# Edits to a minibinder against a bacterial acyltransferase

The target is a bacterial acyltransferase, or possibly one domain of it: MGVWRRTAAYYTWQFLTKHVWFLRVFYETGKTEAYVTFKIWFFQKVLGFNRRVYWPVHYRSTVNLFENIVIGVGSAPGLSPGCYIQGRGRVIIGNYVGIGPNVGIISGGHQLFDFRVPTKGYIKIGNYSWIGMNSVILENVELGDFTIVQAGSVVKKSFKQGYCVIGGNPAVLIKEFPPESHHLFERYKNEYEYIGYMRAHKFAEYRKRYLWF

The starting minibinder has this sequence: SEELQRKVDRALEIVDELAKSMPDSSPGTQMLVRLFAANATPEEVEEFLRRYRERYGDEEADALEAALRQ

Predicted complex (target, then binder):
Amino acid sequence: MGVWRRTAAYYTWQFLTKHVWFLRVFYETGKTEAYVTFKIWFFQKVLGFNRRVYWPVHYRSTVNLFENIVIGVGSAPGLSPGCYIQGRGRVIIGNYVGIGPNVGIISGGHQLFDFRVPTKGYIKIGNYSWIGMNSVILENVELGDFTIVQAGSVVKKSFKQGYCVIGGNPAVLIKEFPPESHHLFERYKNEYEYIGYMRAHKFAEYRKRYLWF
Amino acid sequence: SEELQRKVDRALEIVDELAKSMPDSSPGTQMLVRLFAANATPEEVEEFLRRYRERYGDEEADALEAALRQ
Repeated sequence: MGVWRRTAAYYTWQFLTKHVWFLRVFYETGKTEAYVTFKIWFFQKVLGFNRRVYWPVHYRSTVNLFENIVIGVGSAPGLSPGCYIQGRGRVIIGNYVGIGPNVGIISGGHQLFDFRVPTKGYIKIGNYSWIGMNSVILENVELGDFTIVQAGSVVKKSFKQGYCVIGGNPAVLIKEFPPESHHLFERYKNEYEYIGYMRAHKFAEYRKRYLWF
Repeated sequence: SEELQRKVDRALEIVDELAKSMPDSSPGTQMLVRLFAANATPEEVEEFLRRYRERYGDEEADALEAALRQ
């Protein structure tokens, strides 16, 4: 009885999200780290948690100054719960980046000699990178493509080479992936490409109008 | 072949690192495998799935295979 009802509801939802045009985002994003569920959408767009942010964000996450944050296709920093994503400095998140729960992305701080003067840092996270849960990425960090940050890491310096695993506090290089494995990371072609809630081809105009860079 | 096994070894190594770093990251594993499958021969994908099943068990492998069909 319960399995039948859940199965029927599952197929009904799949049908509606596939064929009803204003629900298609729930279906078309479902295979990425930037999936949109009805619950996430409802808390964000109806109840107003992070309402202005152009990508799906969990109601227990915080995104500050989203206008300084550019995300790529299939990425949604803060979709996992408990994240703090700060756009005080410029933040660039590549395509298909996975970000675990309780991750901090801290793009700006304060000057050492005057805490009232903020520093405007910069953070870049390469395509196909994964930031393990409970990690913090600090200002002026660049991570290359396919960088895996182990859970509980504090990333204080750049690893621009990518194709590596980093971890610890402070994070250090744990291993590098061999060059022949780099072909495993060629662009994944998803049938539908989204940047946040919008189709990817619409992002350039959105960015020009609403983002600060 | 030796080249096939090396490619599968590298893919499994990366999957292992994701499993350590993202304990709730079934989507991350599925994404990685879709990336691998997009750039691999059918023979390489079959060998990856066979070794994945040996490493993570039938239940995990069945879920991954079902997700890849979508």

All structures and binding changes described here are computed predictions, not laboratory observations.

## F36R

Binder F36, in helix 2, only grazes target L184. What happens if it becomes arginine?

The variant underperforms the starting design in silico, so that design remains the parent for the next edit. No reliable pose emerges; a charge may be unwelcome beside this nonpolar side chain.

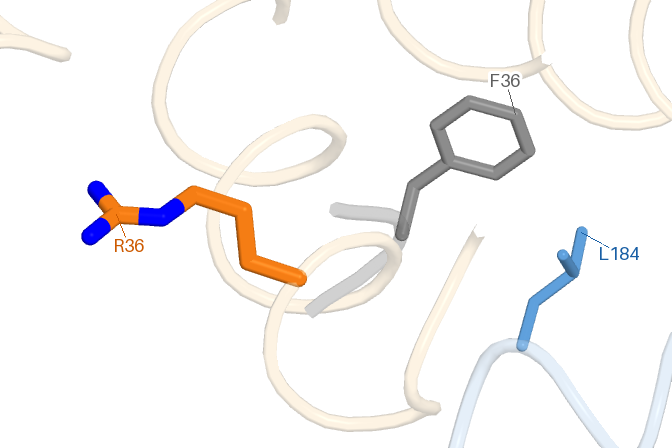
F36R is overlaid on the parent's pose near L184, with the old side chain gray, the new one orange and target residues blue. Dashes in these pictures mark polar contacts in a single prediction; the discussion ignores those that don't recur across predictions.

## R10I

In helix 1, binder R10 rests against target P178 and S181 and forms a salt bridge with E180. How does isoleucine compare?

R10I is predicted to improve binding greatly, and this variant becomes the parent. I10 keeps both packing partners without the salt bridge, while binder P27 gains contact with target E33. A compact hydrophobic group probably suits this spot better than a flexible, charged one.

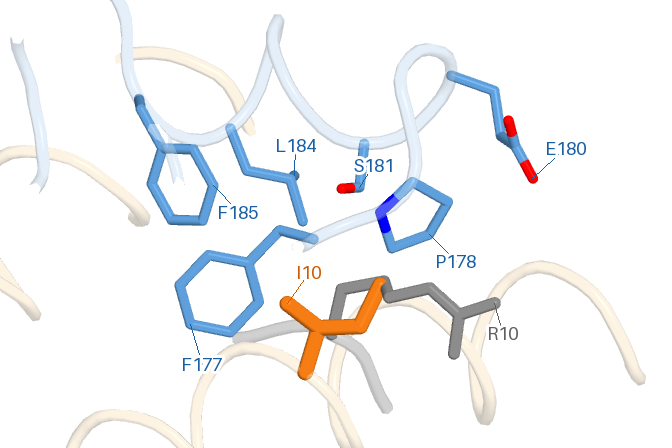
R10I is shown with target P178, E180, S181 and F185.

## S21Y and L35Y

Binder S21, ending helix 1, hydrogen-bonds to the backbones of target M133 and A151. Binder L35, in helix 2, nestles among target Y128, F146, R187 and Y188. What if both become tyrosine?

The pair underperforms badly in silico and is dropped. No dependable pose is found. Either ring might crowd the interface, but their effects cannot be separated.

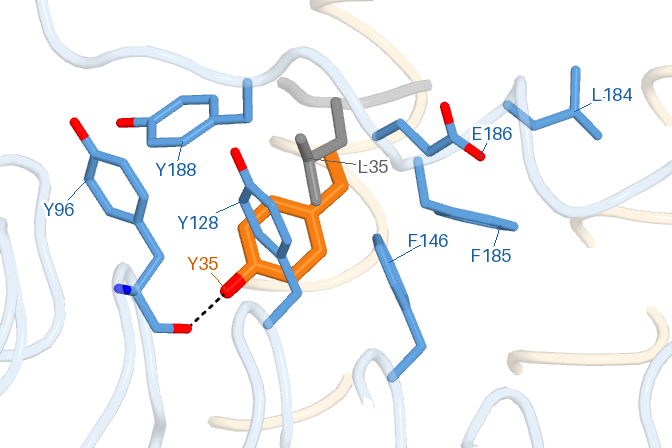
L35Y appears among target Y128, F146, F185 and Y188.

## E13F and E17P

On helix 1, binder E13 forms a salt bridge with target K175, while binder E17 touches target I148 and V165 and hydrogen-bonds to Q150. What do phenylalanine at 13 and proline at 17 do?

Predicted binding is severely impaired, and the parent stays. The binder's placement becomes uncertain. Proline lacks the backbone NH that a helix uses and may distort it, though removing E13's charge could also matter.

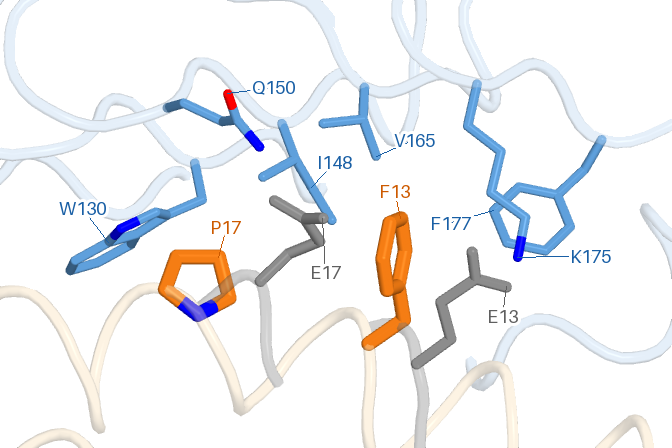
E13F and E17P are drawn with target I148, Q150, V165 and K175.

## M22H and N39Y

The binder's loop residue M22 lies against target G100, W130 and G132, and its helix 2 residue N39 brushes target H183, L184 and E186. How do histidine at 22 and tyrosine at 39 fare?

They underperform by a wide margin in silico, and neither is kept. Without a trustworthy pose, the cause is unclear; perhaps a rigid, polar ring cannot follow the surface as methionine does.

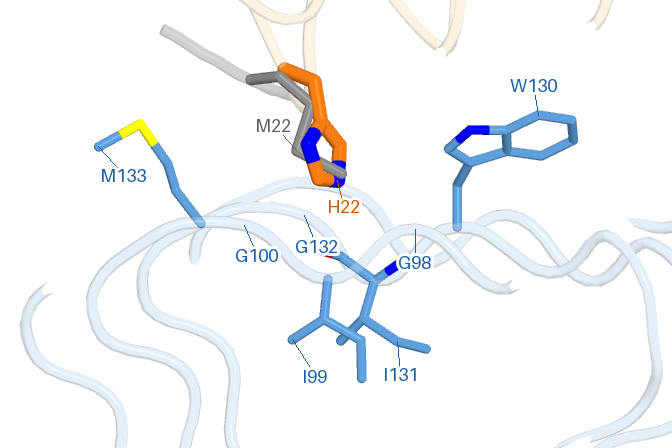
M22H is shown beside target G100, W130 and G132.

## G28K and M31F

In helix 2, binder G28 skims target E33 and W130, and binder M31 meets target Y96 and Y188. What follows from lysine at 28 and phenylalanine at 31?

The edits are predicted to impair binding, so the parent stands. K28 contacts target W130 and forms a salt bridge with E33, while F31 keeps Y96 and trades Y188 for Y128. Binder R6 gains a salt bridge with target E180, but binder P27 and R34 lose target E33 and Y188, respectively. The lost packing may outweigh the new charge pairs.

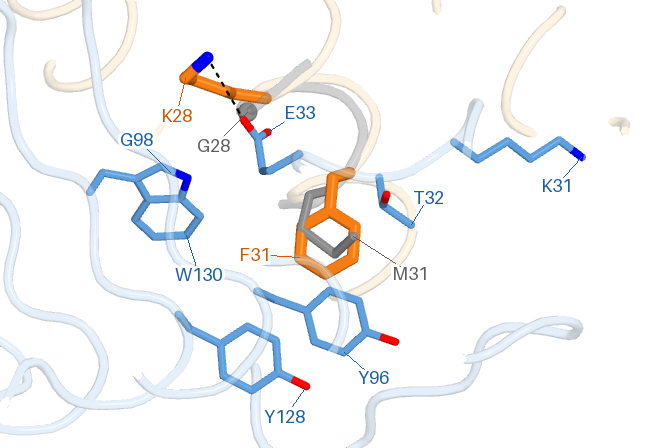
G28K and M31F appear with target E33, Y96, Y128 and W130.

## I10Q

Binder I10 sits against target P178 and S181. Does it matter if polar, uncharged glutamine takes its place?

In silico the variant underperforms sharply, and isoleucine stays. Q10 touches target S181 and L184 but leaves P178. Binder M22 and P27 also shed contacts, although binder R6 pairs with target E180. With both arginine and glutamine trailing isoleucine, the preference appears to be for hydrophobicity, beyond mere absence of charge.

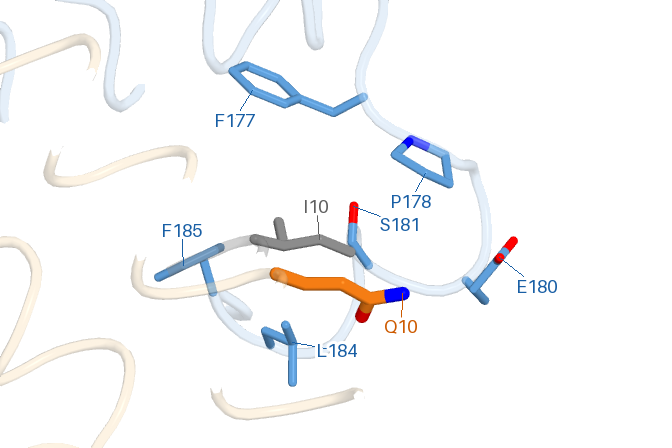
I10Q is drawn near target P178, S181 and L184.

## L18P and L35R

Binder L18, in helix 1, leans on target W130, and binder L35 contacts target Y128, F146, R187 and Y188. What comes of proline at 18 with arginine at 35?

Modelled binding is heavily impaired, and the parent is retained. The variant has no well-defined pose. A disrupted helix and a charge pushed into a largely aromatic patch are both plausible causes.

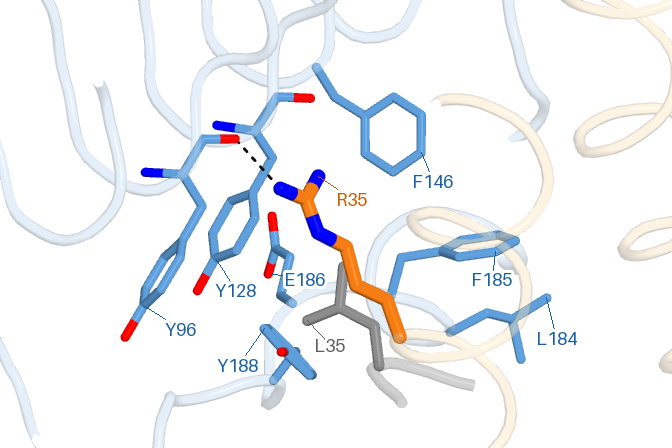
L35R is shown among target Y128, F146 and Y188.

## R34V and F36V

On helix 2, binder R34 lies along target K31 and Y188 and hydrogen-bonds to the K31 backbone; binder F36 now contacts target L184. What if both become valine?

This variant falls far below the parent in silico and is set aside. V34 holds no lasting contact, V36 only grazes target F185, and binder M31 loses target Y96 and Y188. Valine may be too short at either site, and its branched shape is also less favorable in helices.

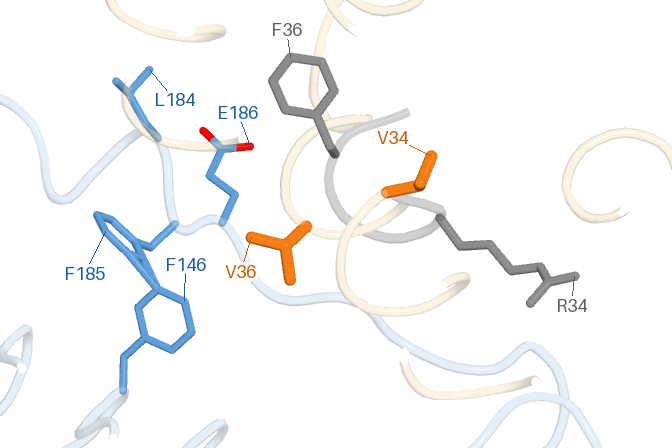
R34V and F36V are shown with target L184 and F185, the parent overlaid on the variant's pose.

## S21A and P27R

Binder S21 hydrogen-bonds to the backbones of target M133 and A151, and binder P27, early in helix 2, touches target E33. How do alanine at 21 and arginine at 27 compare?

Together they outperform the parent in silico, and both are carried forward. A21 loses the A151 bond but keeps the backbone bond to M133. R27 hydrogen-bonds to the backbone of target G30 and rests on Y35. Arginine's reach or alanine's helix preference could be responsible.

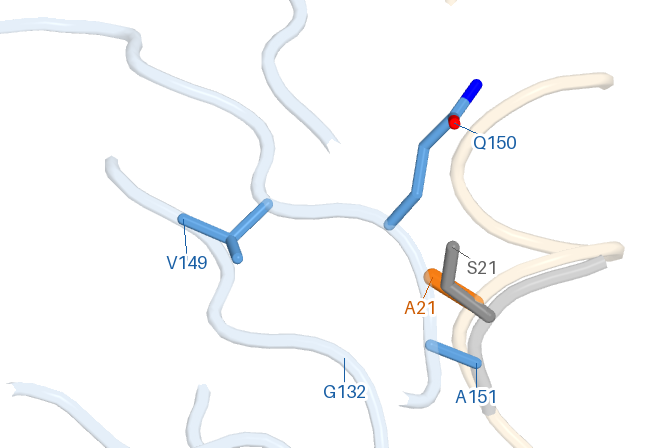
S21A appears beside target G132, Q150 and A151.

## R27G

With binder R27 now reaching target G30 and Y35, what does glycine do there?

The edit impairs predicted binding, so arginine remains. G27 makes only faint contact with target E33, and contacts shift elsewhere, with binder M22 losing target I99 and G100. This suggests that the arginine side chain contributes, although glycine may also loosen the helix.

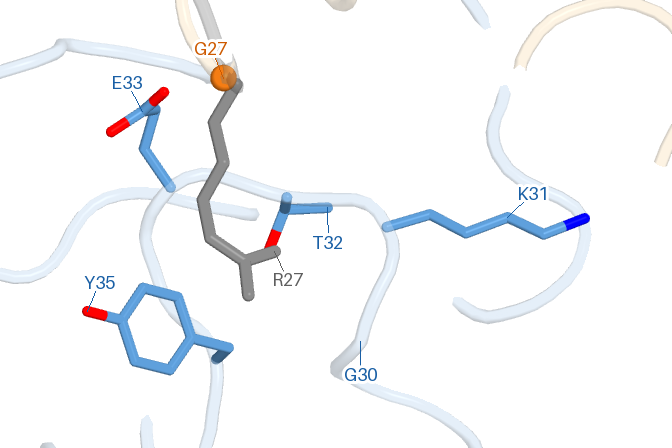
R27G is drawn with target G30, E33 and Y35.

## A11M

Binder A11, in helix 1, scarcely reaches target F185. What does the longer methionine change?

Predicted binding is about the same, and the parent keeps alanine. M11 does settle against F185, but binder F36 loses its contact with that ring. One contact may simply be replacing another.

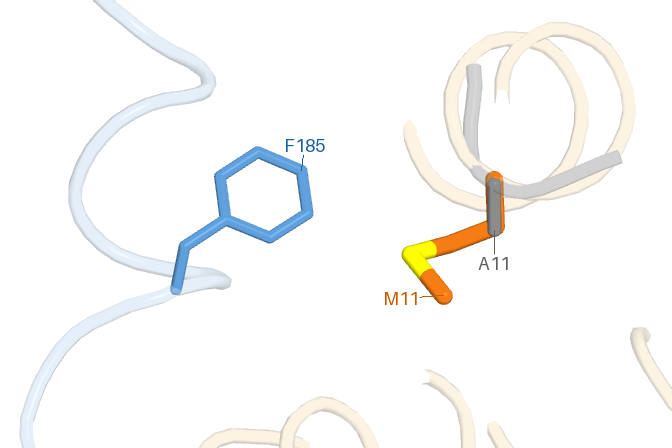
A11M is shown next to target F185.

## K7R

Binder K7, in helix 1, lies against target L184. How does arginine, another long, positive side chain, compare?

The variant is roughly level with the parent in silico and is not adopted. R7 still contacts L184, consistent with a conservative exchange. Binder L35 loses target F146 at no evident net cost.

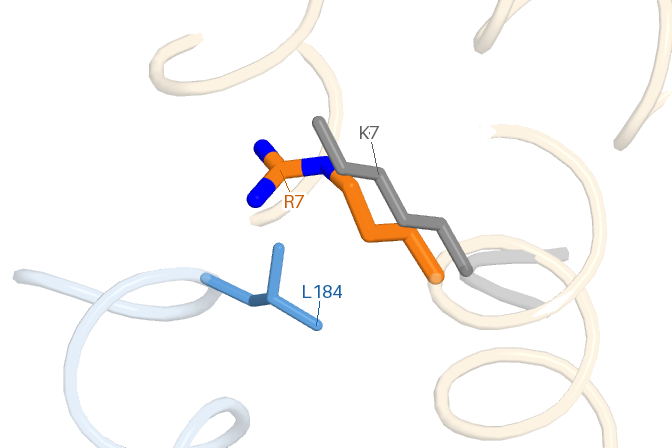
K7R appears alongside target L184.

## L32M and L35H

In helix 2, binder L32 and L35 both touch target F146 and F185, and L35 also meets Y128 and Y188. What happens with methionine at 32 and histidine at 35?

The pair is predicted to impair binding, so both leucines stay. M32 retains F185 and H35 retains the tyrosines, but neither reaches F146. Leucine's nonpolar shape probably fits this aromatic cluster better, though either edit could account for the loss.

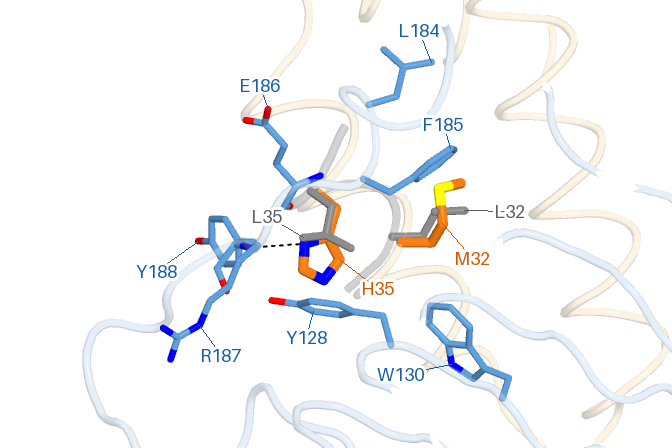
L32M and L35H are drawn with target Y128, F185 and Y188.

## L18G

Binder L18 has target W130 as its packing partner. What is the effect of glycine here?

L18G underperforms in silico, leaving the parent unchanged. G18 merely skims target W130 and I148, and binder R34 no longer packs against target K31. Uncovering the tryptophan and making helix 1 more flexible are both likely costs.

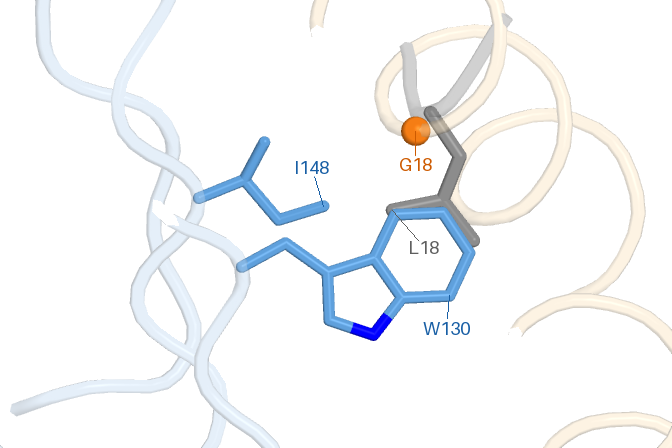
L18G is shown near target W130 and I148.

## K7A

Binder K7 still rests on target L184. What if it is shortened to alanine?

The edit is predicted to improve binding and is kept. A7 hardly touches L184, while binder M22 regains target G132. These contacts do not readily explain the gain. Since arginine behaves like lysine here, removing a positive charge or stabilizing the helix may help.

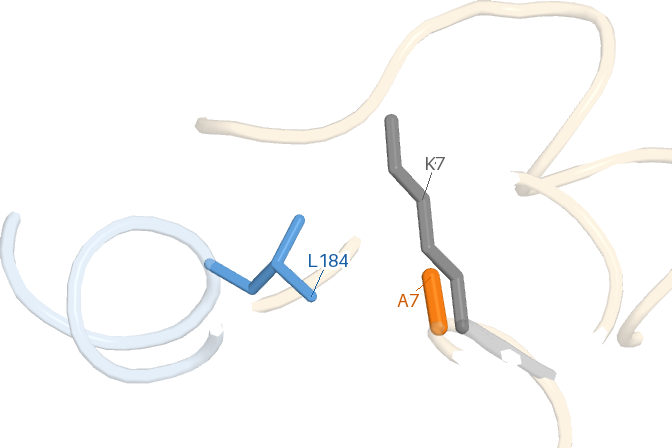
K7A is drawn beside target L184.

## K7A, R10I, S21A and P27R together

The best design of the series carries these four edits and far outperforms the starting design in silico, with a confidently predicted interface.

Its sequence is: SEELQRAVDIALEIVDELAKAMPDSSRGTQMLVRLFAANATPEEVEEFLRRYRERYGDEEADALEAALRQ

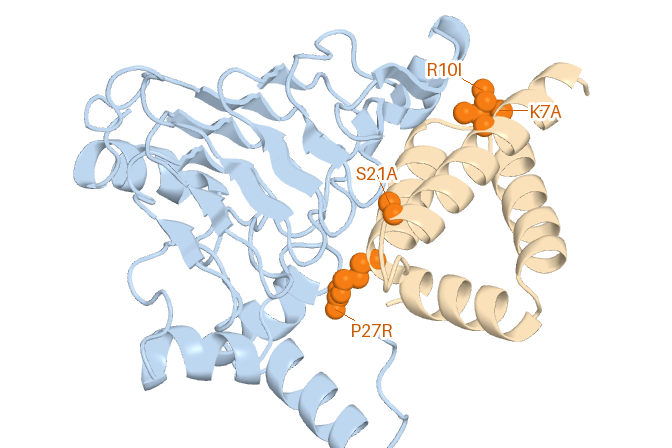
The whole complex shows the target in pale blue and the binder in pale orange, with the side chains from K7A, R10I, S21A and P27R as orange spheres.

What, then, does this target want from a binder? The predictions favor a hydrophobic face spanning both helices. The clearest single preference is isoleucine at binder position 10, against target P178 and F185. Binder I14, L32, L35 and F36 also gather around F185, while binder L18, M22 and M31 cover target W130. M31 and L35 extend this face to target Y128 and Y188.

Around it, the favored design uses polar side chains with reach. Binder R27 and R34 hydrogen-bond to the backbone of the target loop from G30 to T32. Binder E13 pairs with target K175, E17 bonds to target Q150, and N39 bonds to the target backbone at L184 and R187. Of these, only R27 is tested by a single edit. Alanine is favored at binder position 7 and appears sufficient at 21, where the backbone supplies the bond to target M133.

The predictions argue against arginine or glutamine at 10, arginine at 36, and glycine at 18 or 27. Paired edits caution, less directly, against proline within helix 1 and bulky or polar replacements for L35. An added contact or salt bridge does not by itself improve predicted binding, so each is best weighed against the packing it displaces.